# A nanobody against a thioredoxin family protein, mutation by mutation

Our starting design was a nanobody modelled against the helices and a neighbouring strand of its target, a thioredoxin family protein from the Terrabacteria group.

Target sequence: MSNGDCCASTASDRLPGAAPAAGGGPLVEILYFDGCPNHHPAIALVERISRELGIAPNVRLVKVPDQQAAQRLRCLGSPTIRVGGVDVDPQTEERDDYALSCRIFRTESGLSGQPDERWVRDALLREAGAASSSPT

Starting nanobody: QVQLVESGGGMVQPGGSLRLSCAASGFTFSGYGMSWVRRAPGKGPEWVSYISFINGGTLYADSVKGRFTISRDNAKNTLYLQMNSLKPEDTALYYCARGFGGDGEDDYWGQGTQVTVSS

The predicted pose of the binder on its target:
Amino acid sequence: MSNGDCCASTASDRLPGAAPAAGGGPLVEILYFDGCPNHHPAIALVERISRELGIAPNVRLVKVPDQQAAQRLRCLGSPTIRVGGVDVDPQTEERDDYALSCRIFRTESGLSGQPDERWVRDALLREAGAASSSPT
Amino acid sequence: QVQLVESGGGMVQPGGSLRLSCAASGFTFSGYGMSWVRRAPGKGPEWVSYISFINGGTLYADSVKGRFTISRDNAKNTLYLQMNSLKPEDTALYYCARGFGGDGEDDYWGQGTQVTVSS
């Protein structure tokens, strides 16, 4: 196992900018760790739903390098997806089992390494609707 | 038709550099995340790097972190991969892919460009 990987890839060098979103679109955080590639389909899911909805979210890809970071960032495993600061899984309440591991979601169709697509869609619509609501 | 055309491959010594390009056409390039995927001799596809269309965020496989840099120029519909500190194990056919290089409905691949790293 090599060391020094944390020094070669700082968050500010390669990750999406932390700057506030232009245009006020929803903030989406996708937490992941390199040992679990399940965030790849999660990223693709968020981007596909965003394209379908005509929404331009502000996506932050947050690498979680170790267990201490998982605790600090409240990462329930890879991927952890938050929209507007709220985990897309509606069953995520007072969980504190933060882990540097692949996340398992309890969906209506069973256990999955991915969130239910409807959870992501609902979260994006809720945040986009709140940000862009107008009396018309 | 969606078209992805890679170029910039070649033979290089270990420690050398190459820059790959991918010309995209037939779709709204700025609306899609893009990847580089490689296939080494005798191996299956290995995802290398990804760049998001939403905010330009990037991801890299552990094997290339710190050595490769993905970028895009939406005005030119072009994806790039700057490869530095090349190693023999980077020898592969490199493909430009829409998305993460899977087999989903939005996934398309180019024909590939060969990179050979040998002394």

Numbering runs sequentially along each chain, with no antibody scheme. The binder's CDR2 made most of the contacts: Tyr50 and Ser52 hydrogen-bonded to target Glu47, while Ile54, Asn55 and Leu59 lay along the strand carrying target Val59 and Leu61. In CDR3, Phe100 rested on target His40 and Ile43, and Asp106 formed a salt bridge with target Arg51.

All structures and binding effects here were computed, not measured.

## 1. Positions 53, 55 and 100

We began with asparagine in place of Phe53, glutamine in place of Asn55 and leucine in place of Phe100. The original residues touched target Glu47, Val59, and His40 with Ile43, respectively.

In the prediction, this candidate seemed to bind far less strongly than its parent, the starting design. It had no reliable pose, and no single mutation could be blamed.

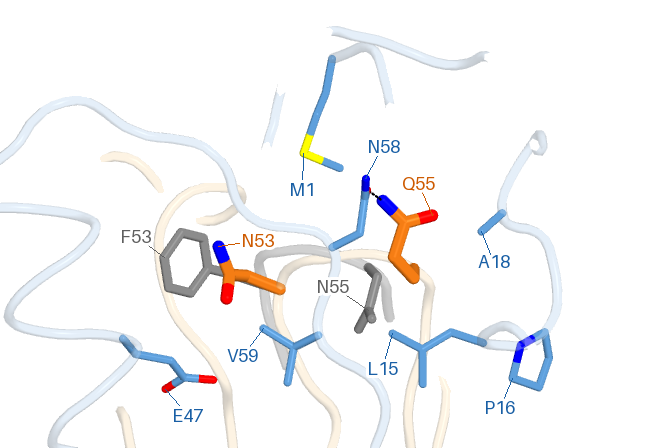
Glutamine in place of Asn55 and asparagine in place of Phe53 near target Glu47, Asn58 and Val59, with old side chains gray, new ones orange and target residues blue. Throughout, dashed lines are the polar contacts of just the one model drawn; a bond that most other predictions lack is treated as absent in the text.

## 2. Position 57

Next came asparagine in place of Gly57, a CDR2 residue that only grazed target Pro16.

Set against the parent, its predicted binding was superior, and it became the new parent. Asn57 hydrogen-bonded to the backbone of target Val59 and leaned on Leu61, probably securing the loop to the strand. The pose also shifted, adding hydrogen bonds from the CDR1 backbone to target Glu47 and Arg51 but losing a salt bridge to Asp34.

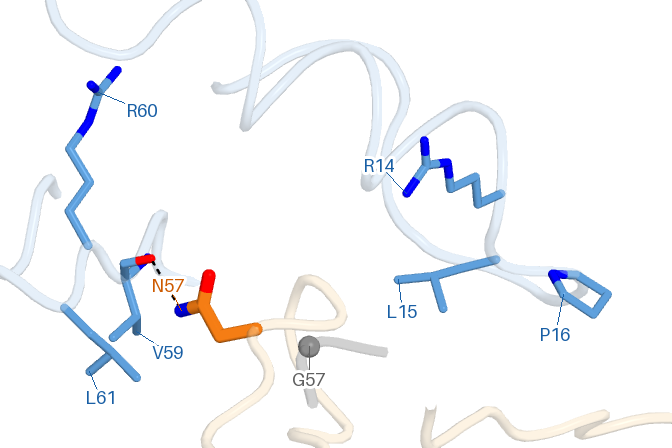
Asparagine in place of Gly57, with target Pro16, Val59 and Leu61.

## 3. Position 51

This candidate had glutamine in place of Ile51, a CDR2 residue without lasting target contact.

After the mutation, the nanobody was expected to bind about as before, and the parent was kept. Glutamine made no stable contact either, which may explain the indifference.

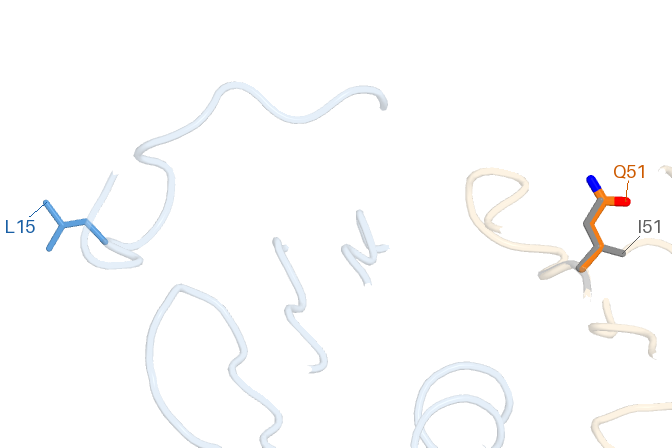
Glutamine in place of Ile51, with target Leu15.

## 4. Positions 32, 33 and 100

Here we had aspartate in place of Tyr32, tyrosine in place of Gly33 and serine in place of Phe100. In CDR1, Tyr32 lay against target Arg51 and the Gly33 backbone bonded to target Glu47, while Phe100 covered target His40 and Ile43.

Introduced into the parent, the trio produced a large loss in computed binding. No trustworthy pose emerged, and the three effects could not be separated.

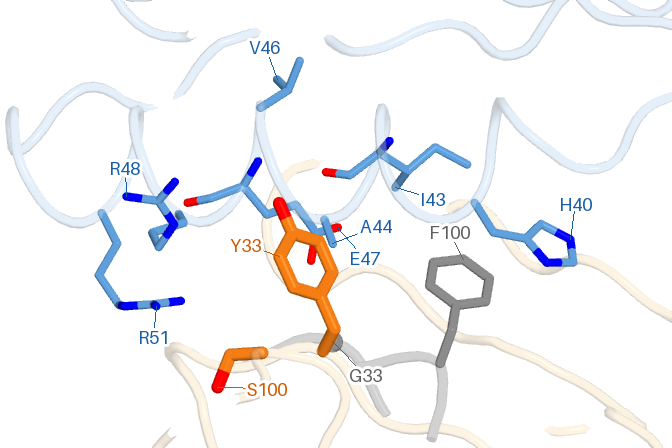
Serine in place of Phe100 and tyrosine in place of Gly33, overlaid on the earlier pose near target His40, Ile43 and Glu47.

## 5. Positions 29, 55 and 105

Valine in place of Phe29 came with glycine in place of Asn55 and asparagine in place of Glu105, one mutation per CDR. Only Asn55 had engaged the target, hydrogen-bonding to its Asn58 and Val59.

Predicted affinity went down. None of the new residues held a contact, so losing the Asn55 bonds was a plausible, though unisolated, cause.

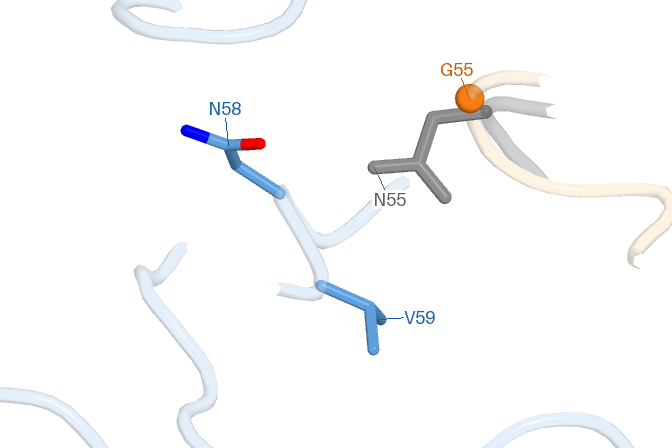
Glycine in place of Asn55, with target Asn58 and Val59.

## 6. Position 53

Asparagine in place of Phe53 now appeared alone. The CDR2 ring had rested against target Glu47.

This candidate seemed, in the model, to bind far more weakly than the parent. It could not be placed reliably, but presumably a small amide was no substitute for the ring's broad surface.

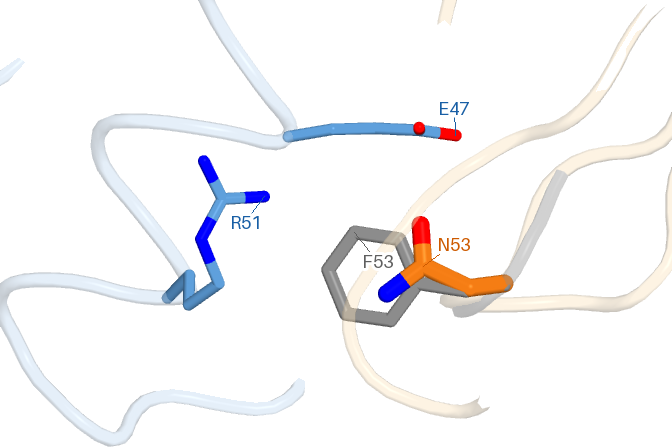
Asparagine in place of Phe53, overlaid on the earlier pose near target Glu47 and Arg51.

## 7. Position 32

In CDR1, proline in place of Tyr32 removed the ring lying against target Arg51.

Compared with the parent, predicted binding was far inferior, with no dependable pose. Tyrosine packs well along arginine, and proline may have both forfeited that contact and distorted the loop.

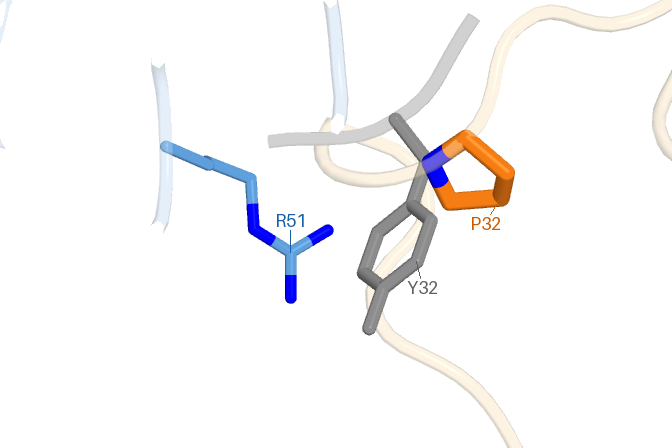
Proline in place of binder Tyr32, with target Arg51.

## 8. Position 100

Proline in place of Phe100 changed the CDR3 residue covering target His40 and Ile43.

Afterwards, the nanobody was predicted to bind much more loosely, and its placement was uncertain. Proline probably lacked the reach to cover this helical patch, and may also have bent the loop.

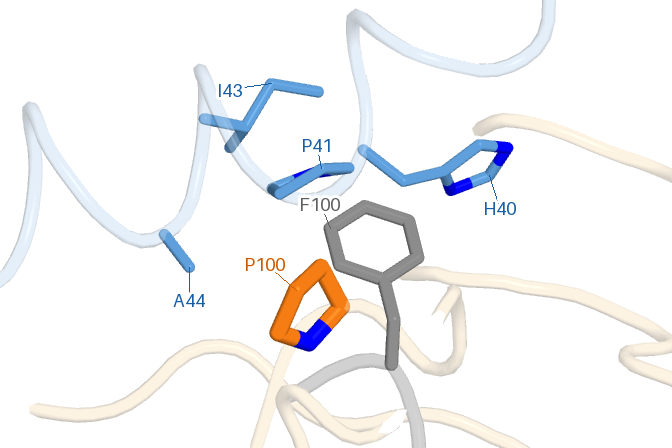
Proline in place of Phe100, with target His40, Ile43 and Ala44.

## 9. Positions 52, 55 and 100

This candidate combined leucine in place of Ser52, glutamine in place of Asn55 and proline in place of Phe100. Ser52 had bonded to target Glu47 and Asn55 to target Asn58 and Val59, while Phe100 sat on the helix.

Together they produced a large loss in predicted binding and no convincing pose. Proline alone had done likewise, so we learned little about its companions.

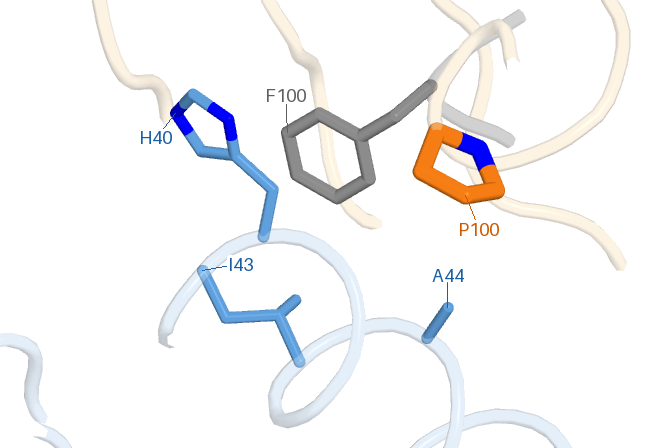
Proline in place of Phe100, near target His40, Ile43 and Ala44.

## 10. Position 54

Lysine in place of Ile54 altered a CDR2 side chain nestled among target Glu47, Pro57 and Val59.

Predicted affinity fell sharply, leaving no reliable pose. Despite the nearby glutamate, a long, charged side chain apparently did not suit this partly nonpolar spot.

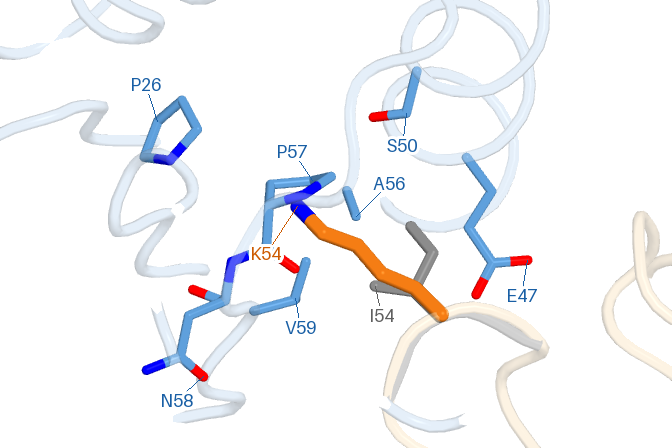
Lysine in place of Ile54, overlaid on the earlier pose near target Glu47, Pro57 and Val59.

## 11. Position 52

Leucine in place of Ser52, now by itself, removed a hydroxyl that bonded to target Glu47.

In the prediction, this candidate seemed to bind more strongly, and it became the parent, retaining Asn57. Leu52 pressed against target Ile43, Glu47 and Val59. Glu47 lost its bond to binder Gly33 but gained others to the backbone of Phe53 and Ile54. The likely benefit was burying nonpolar surface while keeping the carboxylate satisfied.

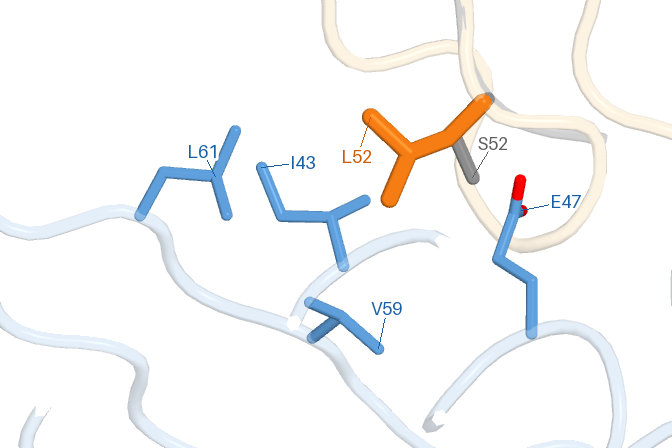
Leucine in place of Ser52, with target Ile43, Glu47, Val59 and Leu61.

## 12. Position 100

Then came threonine in place of Phe100, whose ring by now touched target His40, Ile43 and Ala44.

Against the parent, computed binding was far inferior. Thr100 merely brushed Ala44. Like the proline result, this suggested that the patch needed a large side chain.

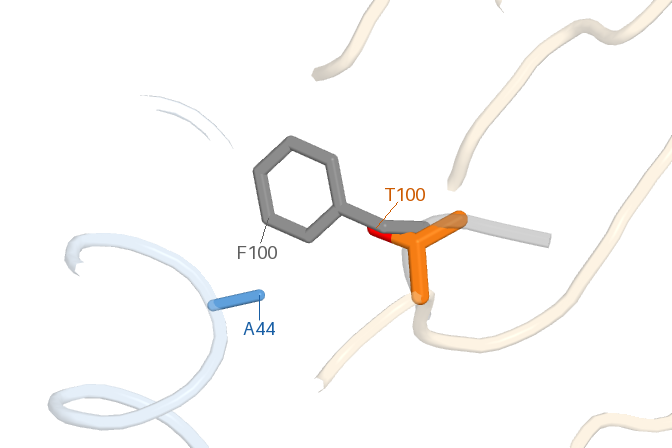
Threonine in place of Phe100 near target Ala44, with the old binder overlaid on the new pose.

## 13. Positions 30, 54 and 57

This candidate carried glycine in place of Ser30, glycine in place of Ile54 and glutamate in place of Asn57. Ser30, in CDR1, had no lasting contact, Ile54 touched target Glu47, Pro57 and Val59, and Asn57 bonded to the Val59 backbone.

After these mutations, the nanobody was predicted to bind tighter, and all three were carried forward. Neither glycine held a contact, but Glu57 lay along target Arg60 and Leu61 and bonded to the latter's backbone. The pose shifted, bringing Leu52 onto target Leu61 and Phe53 onto target Ser50, while Asn55 lost its bond to target Val59. Glycine at 54, unlike lysine, may have left room to resettle, though no mutation could be credited alone.

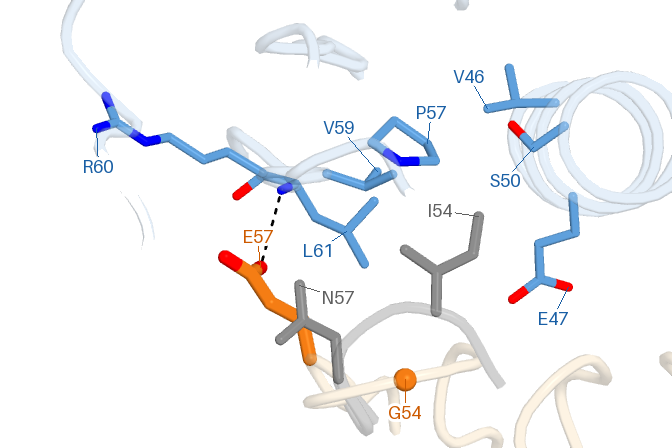
Glycine in place of Ile54 and glutamate in place of Asn57, with target Glu47, Val59, Arg60 and Leu61.

## 14. Position 59

Histidine in place of Leu59 changed a CDR2 residue resting on target Leu61.

Introduced into the parent, it produced a large loss in modelled binding. Yet His59 touched the target's Tyr32 and Leu61 and hydrogen-bonded to its His39. These contacts did not explain the loss; perhaps burying a polar ring cost more than the bond repaid.

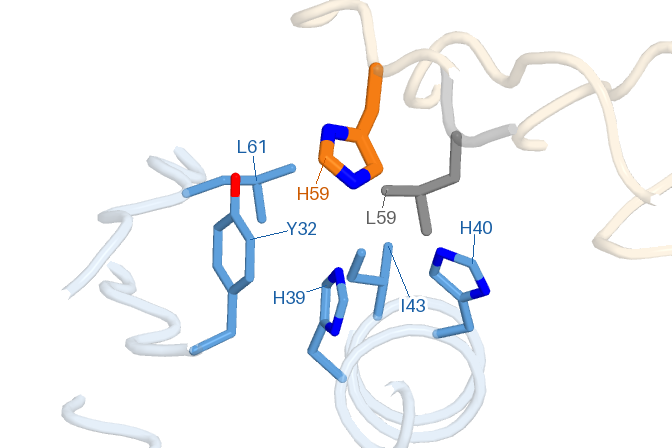
Histidine in place of Leu59, with target Tyr32, His39 and Leu61.

## 15. Position 33

Tyrosine in place of Gly33 added a side chain where the CDR1 backbone bonded to target Glu47.

Predicted affinity dropped steeply. Tyr33 lay against target Ala44 and Glu47, the pose shifted, and binder Tyr50 traded its hold on Glu47 for target His40. The added bulk probably disrupted the hydrogen bonding around Glu47.

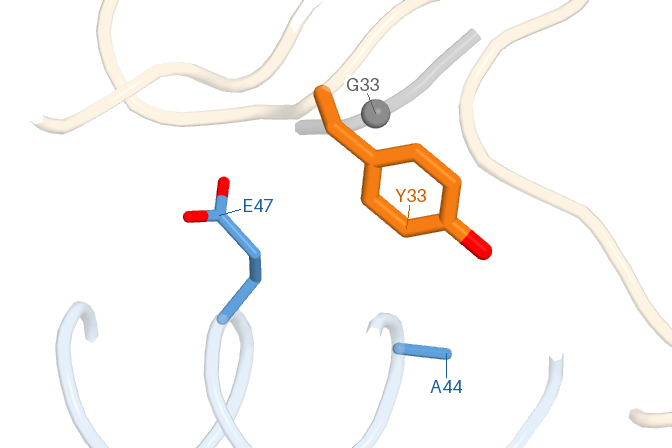
Tyrosine in place of Gly33, with target Ala44 and Glu47.

## 16. Positions 55, 57 and 107

Glycine in place of Asn55 came with asparagine in place of Glu57 and, in CDR3, proline in place of Asp107. Only Glu57 had steadily touched the target, at Arg60 and Leu61.

The modelled candidate seemed to bind less strongly than the parent. In a shifted pose, Asn57 bonded to the backbone of target Val59 and Leu61 but missed Arg60, and Phe53 left Val59. Gly55 and Pro107 made no lasting contact but may have reshaped their loops, so the cause stayed unresolved.

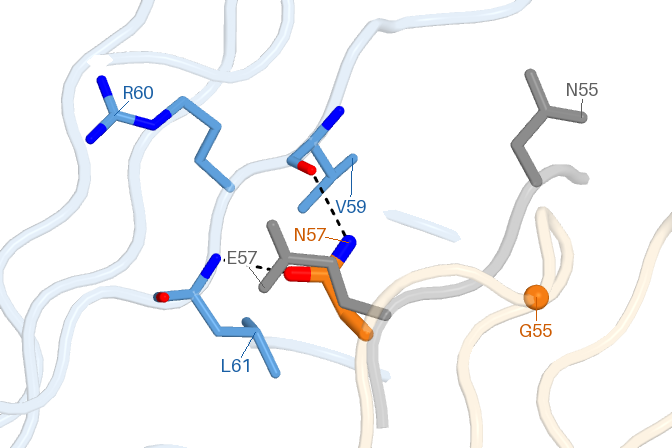
Asparagine in place of Glu57 and glycine in place of Asn55, with target Val59, Arg60 and Leu61.

## What this target asked of a binder

Candidate 13 was the best overall, with a confidently modelled interface and far stronger predicted binding than the start. It differed from the start by Gly30, Leu52, Gly54 and Glu57.

Final nanobody: QVQLVESGGGMVQPGGSLRLSCAASGFTFGGYGMSWVRRAPGKGPEWVSYILFGNGETLYADSVKGRFTISRDNAKNTLYLQMNSLKPEDTALYYCARGFGGDGEDDYWGQGTQVTVSS

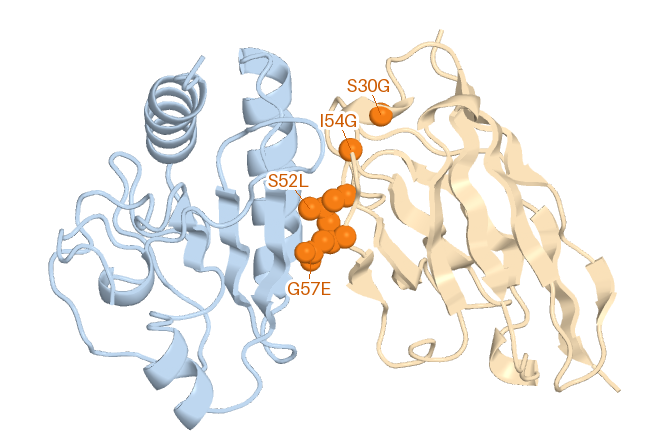
The final complex, with the target pale blue, the binder pale orange and side chains that differ from the start as orange spheres.

The predictions favored aromatic rings on the target's helical face: binder Tyr32 on Arg51, Phe53 on Glu47 and Ser50, and Phe100 on His40 and Ile43, with framework Trp47 also meeting His40. They favored leucines at binder positions 52 and 59 over the nonpolar patch of target Ile43, Val59 and Leu61, and a polar side chain at 57 able to bond to the strand's backbone. Target Glu47 was best served by hydrogen bonds from Tyr50 and the backbone of Gly33 and Phe53.

They disfavored replacing the rings at binder positions 32, 53 and 100 with smaller residues, adding bulk at 33, or placing lysine at 54 or histidine at 59, even where the replacement made new contacts.